# Shaping a nanobody against a flavin reductase

The target was a flavin reductase from Krasilnikovia cinnamomea, or possibly one domain of it. Its site combined a helical surface, bearing aromatic and acidic side chains, with neighbouring loops.

Target sequence: MTASSPDEHVGQRPTWLCRACAQPWPCPDARRELLQEFQGFTSVLTIYLSAQMCEAIQDFALHHDAPPPNLYQRFLGWVRSPESGEEPSA

Starting nanobody sequence: QVQLQQSGGGLVQAGGSLRLSCAASGRTFSIILMGWFRQAPGKEREFVGGILSGGGSTTYADSVRGRFTISRDDAKATVYLQMNSLKPEDTAVYYCATLDSSRIRSGSESPLIWGQGTQVTVSS

Here is the predicted structure of the unmutated complex.
């Protein structure tokens, strides 16, 4: 575990923009690090990301008129189809 | 915050058994899950198995299913990895990790809390 640093890709509250790159969190770098962190333990990664999405919804309600659309895709949609190329086919 | 102390490990002959321990201290009532990972030299870390708090539900990677068993002792806040029928391919540094309530809302790219690691070496 490394100590916190300004280069870490952390979702800043209440905006949920990445501290390091200013993209919507989880940004591409955060997604990569999270997949590596939870490698093989996808169910728990999903639980963690669902909790983040709930926190973001709450923050947006307090500071914005309505949450941005597609929050499920932003927070969770990338977990089932990582960079491995696995296709979401039936 | 939760801290993890690992023990066990060492050198064992192929076909042998070993038990690893991961003892949690601090705010242990906030633990949501405990998991085991391993990393062999020059390879990426891989998931071994995990156990959810309260329910005792366990999940295992295919490579260890049927040979490794995770159990817990709630009174000691300790999770065990019983490794049977060990193979040289099981040689790695084994890590325990936890996700607790202080980290579940952190927005962090690396929210798990990790133990210090324990070397397991299986000789042929």

Nothing was measured: all structures and effects on binding were computed. Numbering runs sequentially along each chain, not by an antibody scheme, and residues belong to the nanobody unless assigned to the target.

At the start, the third binding loop, CDR3, reached from the target's N-terminal loop to target Tyr48, Gln52 and Glu55. Leu33 in CDR1 lay against target Phe41 and Val44, while the framework met the target between Gln36 and Phe41. Each mutant was built from and compared with the template, meaning the best design up to that point.

## CDR3 on the helices and the N-terminal loop

Grafting Leu99 to Phe onto the starting design greatly improved its predicted grip on the target. In CDR3, leucine had rested against target Tyr48, whereas phenylalanine also reached target Phe38 and Val44. The larger, flat ring probably filled this hydrophobic patch better, although the pose shifted and other contacts changed too. This mutant became the template.

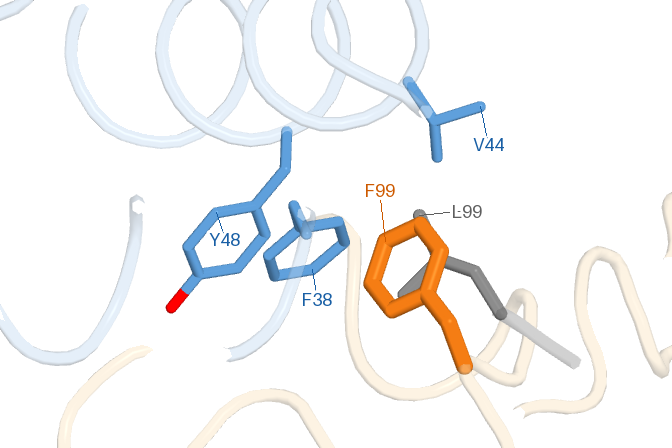
Leu99 to Phe beside target Phe38, Val44 and Tyr48, with the old side chain gray, the new one orange and target residues blue. Here and below, any dashes link polar atoms that lie close in one sampled model; the description keeps to bonds found in a majority of the models.

With Ile104 to Val, Ser108 to Lys and Ser110 to Ala introduced in CDR3, the computed verdict was severe impairment. In the template, the Ile104 backbone hydrogen-bonded to target Gln52, Ser108 to the backbone of target Gly11 and Arg13, and Ser110 to target Glu8. Alanine lacks serine's hydroxyl, and lysine may have been repelled by target Arg13. However, the mutant could not be placed reliably, and it was dropped with no single cause identified.

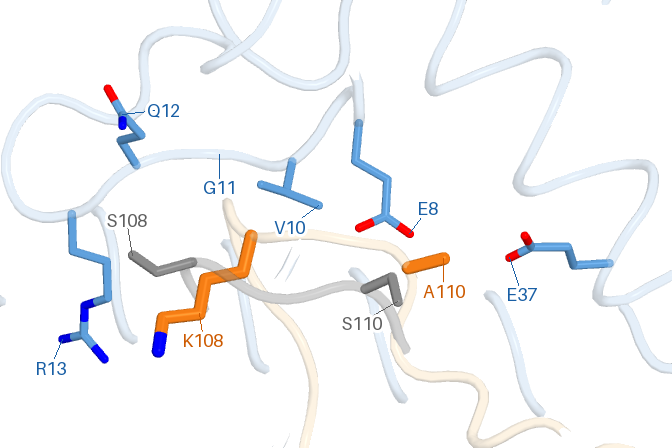
Ser108 to Lys and Ser110 to Ala, laid onto the template's pose near target Glu8, Gly11 and Arg13.

Put simply, Ser57 to Arg in CDR2, with Gly107 to Thr and Ser108 to Gln in CDR3, made the modelled nanobody stick far less tightly. Ser57 had grazed target Phe41, Gly107 had lain lightly against target Gly11, Arg13, Trp16 and Gln52, and Ser108 had bonded to the target's backbone. No trustworthy pose emerged to explain the loss, and the template stayed.

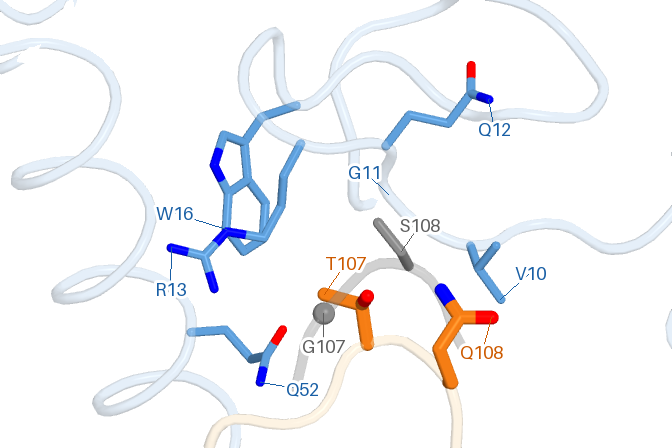
Gly107 to Thr and Ser108 to Gln near target Gly11, Arg13, Trp16 and Gln52.

## CDR2 and the length of CDR3

Ser57 to Arg was tried alone, and predicted binding held about steady. The longer side chain lay against target Phe41 and hydrogen-bonded to the backbone of target Gly40, but framework Phe47 lost its contact with target Phe41. Gain and loss may have cancelled, and the mutation was not adopted from this mutant.

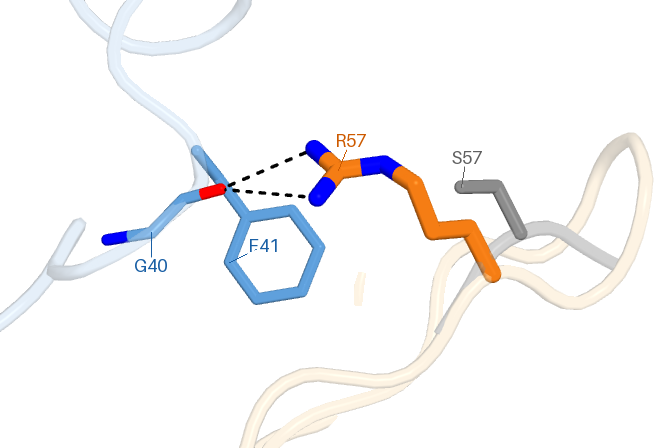
Ser57 to Arg beside target Gly40 and Phe41.

When introduced into CDR3, Arg103 to Tyr greatly impaired predicted binding. Arginine had only skimmed target Tyr48 and Gln52, and tyrosine found no consistent contact. Nearby, Ile104 gained nonpolar contacts but lost its bond to target Gln52, and Arg105 lost its salt bridge to target Glu55. Position 103 may therefore have mattered through the loop's shape. Arg103 was retained.

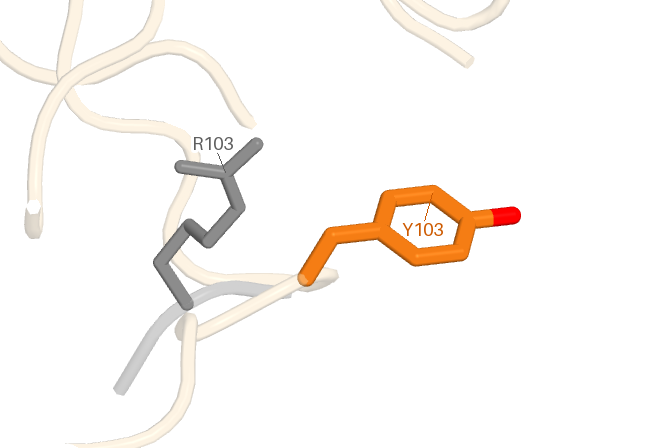
Arg103 to Tyr, with the old binder laid onto the new pose and no target residue near enough to draw.

Grafting Ser57 to Met, Phe99 to Leu and Glu109 to Pro onto the template sharply loosened its predicted grip. No reliable pose remained, and the mutant was discarded. Ser57 had made little contact, as had Glu109 near target Valine 10 and Tyr48. Losing the Phe99 ring probably contributed, given the first mutant, and proline may have strained CDR3, but these effects were not separated.

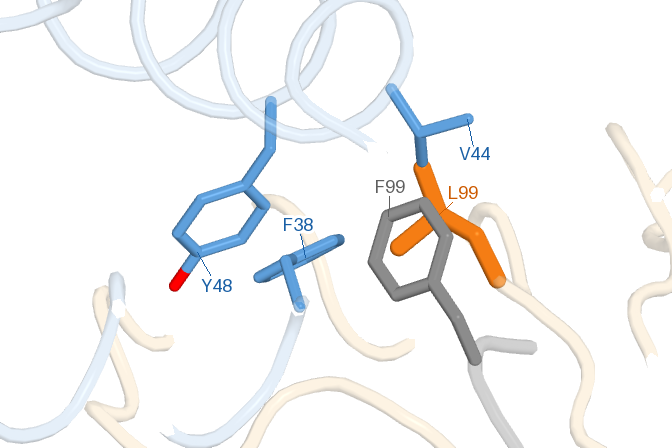
Phe99 to Leu beside target Phe38, Val44 and Tyr48.

With Gly107 to Asn introduced, the computed verdict was essentially no change. Where glycine had made only glancing contacts, asparagine leaned on target Arg13 and bonded to the backbone of target Gly11. Meanwhile, Ser108 lost its bonds to those same residues. One hold on the target's loop had apparently replaced another, and the template stood.

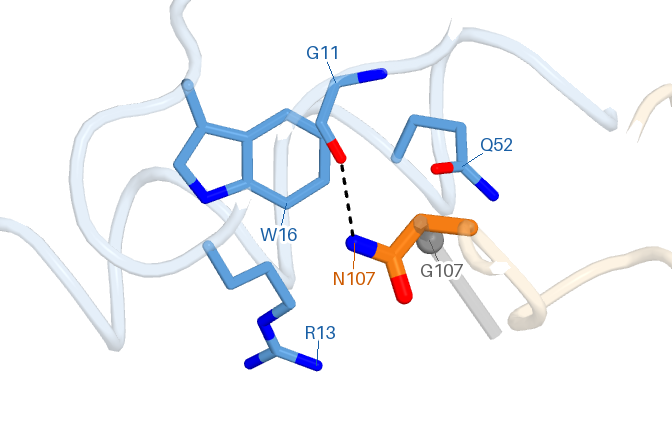
Gly107 to Asn among target Gly11, Arg13, Trp16 and Gln52.

In short, Thr59 to Asn, Phe99 to Ile and Glu109 to Ile made the modelled nanobody stick much less tightly. In CDR2, Thr59 had rested on target Gly40 and Phe41, which asparagine failed to do. Ile99 kept target Phe38 and Tyr48 but missed target Val44, and Ile109 merely brushed target Tyr48. The pose also moved. Thinner hydrophobic coverage was a plausible cause, and none of these mutations was kept.

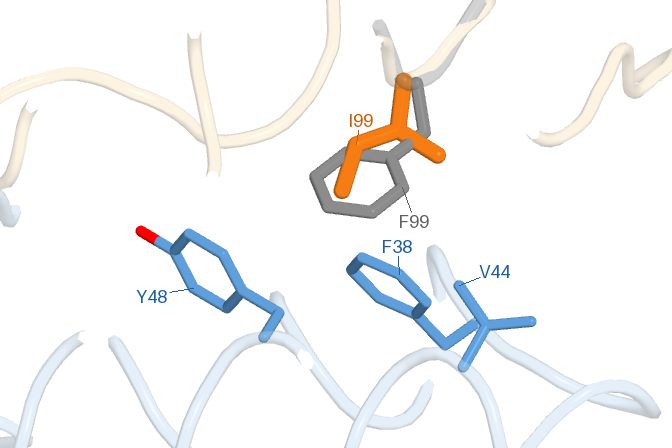
Phe99 to Ile beside target Phe38, Val44 and Tyr48.

Phe99 to Trp was tried, and predicted binding dropped steeply. The mutant had no dependable pose, suggesting that the double ring was too bulky for the space among target Phe38, Val44 and Tyr48. Phenylalanine stayed, having outperformed both a smaller and a larger hydrophobic side chain.

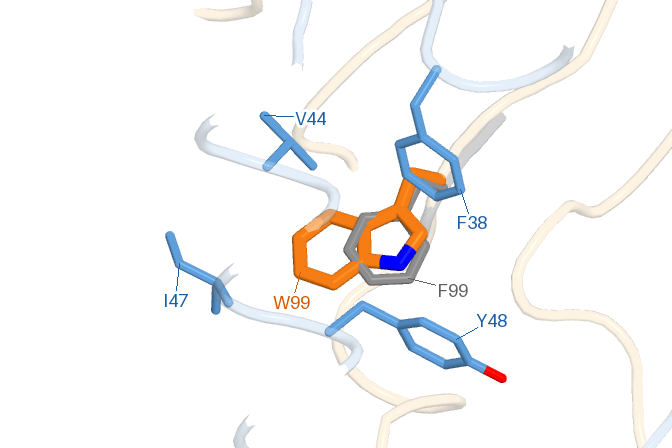
Phe99 to Trp beside target Phe38, Val44, Ile47 and Tyr48.

When introduced into the template, Ile104 to Glu severely impaired predicted binding. The mutant could not be positioned with confidence. Isoleucine had bonded to target Gln52 through its backbone, so that contact alone did not explain the loss. A charge near target Tyr48 and Ala51 may have been costly to shield from water. Ile104 was kept.

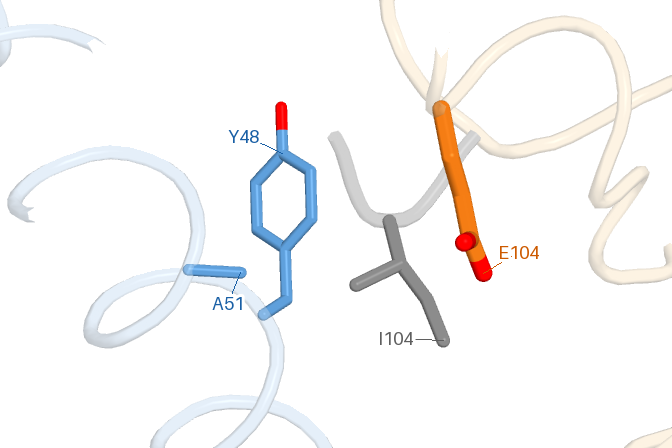
Ile104 to Glu, laid onto the template's pose near target Tyr48 and Ala51.

Grafting Ser57 to Arg, Ser106 to Arg and Gly107 to Thr onto the template improved its predicted grip. All three positions had made only faint contacts. Now Arg57 engaged target Gly40 and Phe41, the Arg106 backbone bonded to target Gln52, and Thr107 nestled against target Gly11, Arg13 and Trp16 while also bonding to target Gln52. Ser108 lost its bonds to the target's backbone. Threonine's methyl and hydroxyl groups plausibly suited this mixed surface, but the credit belonged to the combination, which became the template.

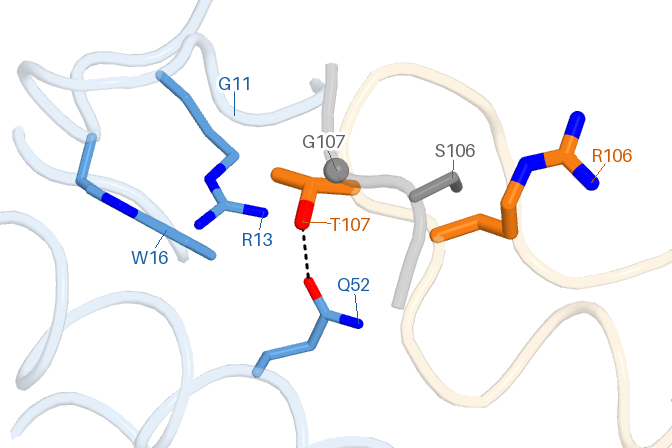
Gly107 to Thr and Ser106 to Arg near target Gly11, Arg13, Trp16 and Gln52.

## The rim of the hydrophobic patch

With Ile32 to Val introduced in CDR1, the computed verdict was impairment. Both side chains touched target Val44, but in CDR3, Arg106 and Thr107 lost their bonds to target Gln52. Removing one carbon may have altered how the nanobody sat on the helix. Ile32 remained.

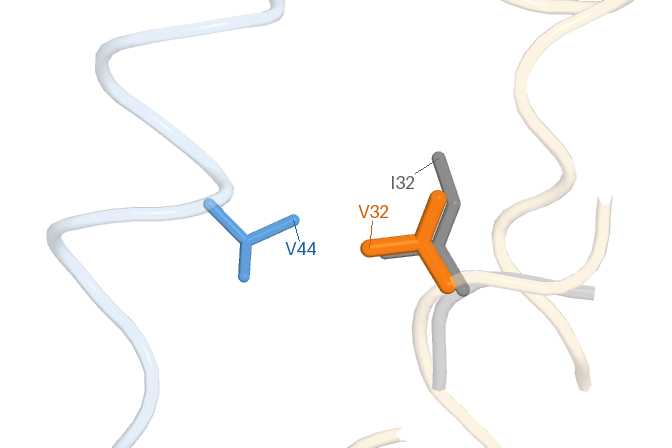
Ile32 to Val beside target Val44.

Put simply, Pro111 to Ile made the modelled nanobody stick far less tightly. This CDR3 proline had fitted against target Leu34, Phe38 and Tyr48, and isoleucine no longer reached target Leu34. Leu33, Thr107 and Ser108 also lost contacts, suggesting that the rigid ring both filled a hollow and organised its surroundings. Proline was retained.

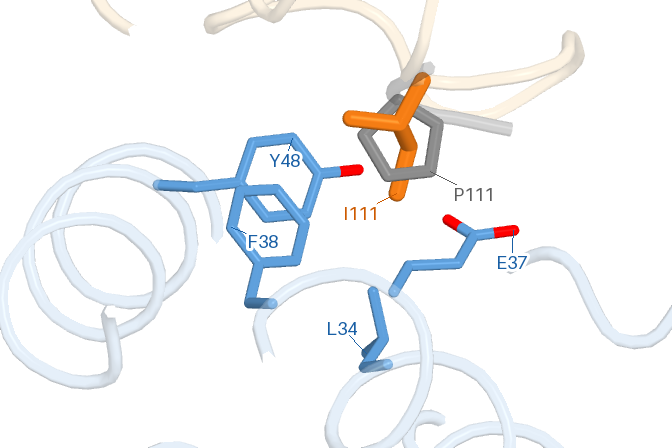
Pro111 to Ile among target Leu34, Glu37, Phe38 and Tyr48.

## The middle of CDR3

Ser108 to Gln was tried alone, and predicted binding rose. Serine's backbone had bonded to target Arg19, whereas glutamine lay along target Arg13 and bonded to its backbone. Thr107 also switched its hydrogen bond from target Gln52 to target Arg13. A longer, neutral polar side chain seemed to suit this loop, and the mutant became the template. Context mattered, however: the earlier Arg57, Thr107 and Gln108 mutant had fared very poorly, yet differed only in having Ser106.

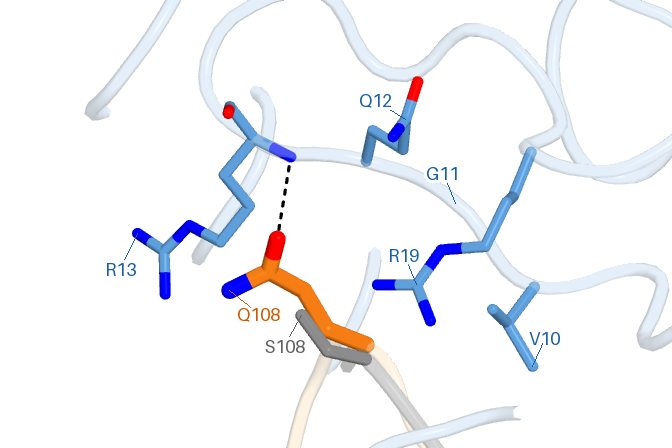
Ser108 to Gln near target Gly11, Gln12, Arg13 and Arg19.

When introduced into this template, Arg106 to Leu had no appreciable effect on predicted binding. The bond to target Gln52 came from the backbone and survived the swap. Positive charge thus appeared dispensable here, though the contacts did not reveal why serine had behaved so differently. Arg106 stayed.

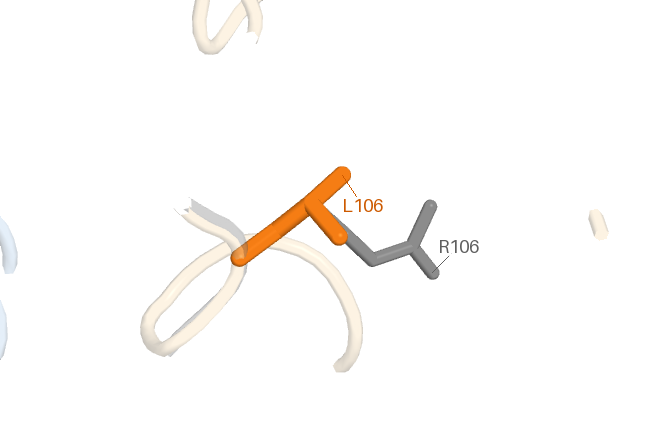
Arg106 to Leu, with no target residue near enough to draw.

## CDR2 and CDR3 around the target's phenylalanines

Grafting Ile51 to Met onto the template left its predicted grip about unchanged. Either side chain at this CDR2 position only grazed target Phe41, so there was probably little to gain or lose. The template was kept.

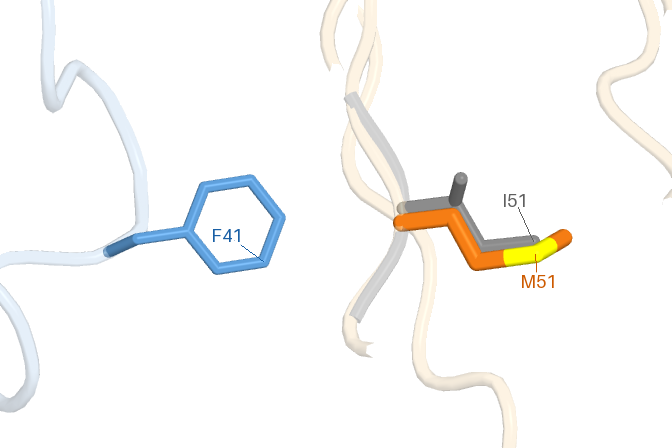
Ile51 to Met near target Phe41.

With Leu52 to Phe, Arg106 to Lys and Pro111 to Ile introduced, the computed verdict was severe impairment. No credible pose was found, and the mutant was set aside. Leu52 in CDR2 had rested on target Phe41, where a ring may have been crowded, while Arg106 had bonded only through its backbone. Replacing Pro111 had already been very damaging alone and could have sufficed.

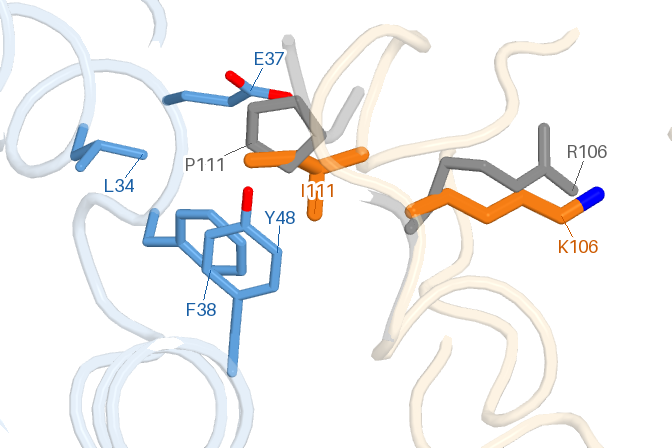
Pro111 to Ile and Arg106 to Lys, with target Leu34, Glu37, Phe38 and Tyr48.

## The whole interface

The best design carried Ser57 to Arg, Leu99 to Phe, Ser106 to Arg, Gly107 to Thr and Ser108 to Gln. It was predicted to bind far better than the starting nanobody, with a confidently modelled interface.

Final sequence: QVQLQQSGGGLVQAGGSLRLSCAASGRTFSIILMGWFRQAPGKEREFVGGILSGGGRTTYADSVRGRFTISRDDAKATVYLQMNSLKPEDTAVYYCATFDSSRIRRTQESPLIWGQGTQVTVSS

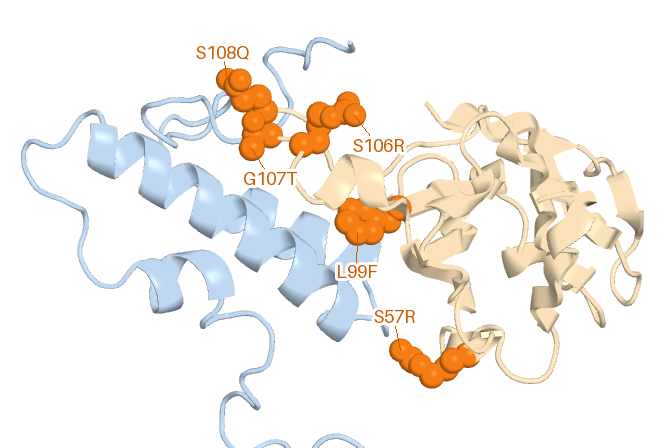
The final complex, with the target pale blue, the binder pale orange and side chains that differ from the start as orange spheres.

Above all, the predictions favored a snug hydrophobic fit over target Leu34, Phe38, Val44 and Tyr48, supplied by phenylalanine at 99, proline at 111 and isoleucine at 32. Around this core, Leu33, Leu52, Arg57 and Thr59 covered target Phe41, and framework Phe37 and Trp114 met target Glu37.

Toward target Arg13 and Trp16, they favored neutral polar side chains, threonine at 107 and glutamine at 108, with arginine or leucine rather than serine at 106. The backbones of 104 and 106 held target Gln52, and Arg105 paired with target Glu55.

The predictions argued against shrinking or enlarging Phe99, replacing Pro111 with isoleucine, shortening Ile32, or placing an acid at 104 or tyrosine at 103. New contacts brought little when they displaced old ones, and mutations that failed in one combination could still help in another.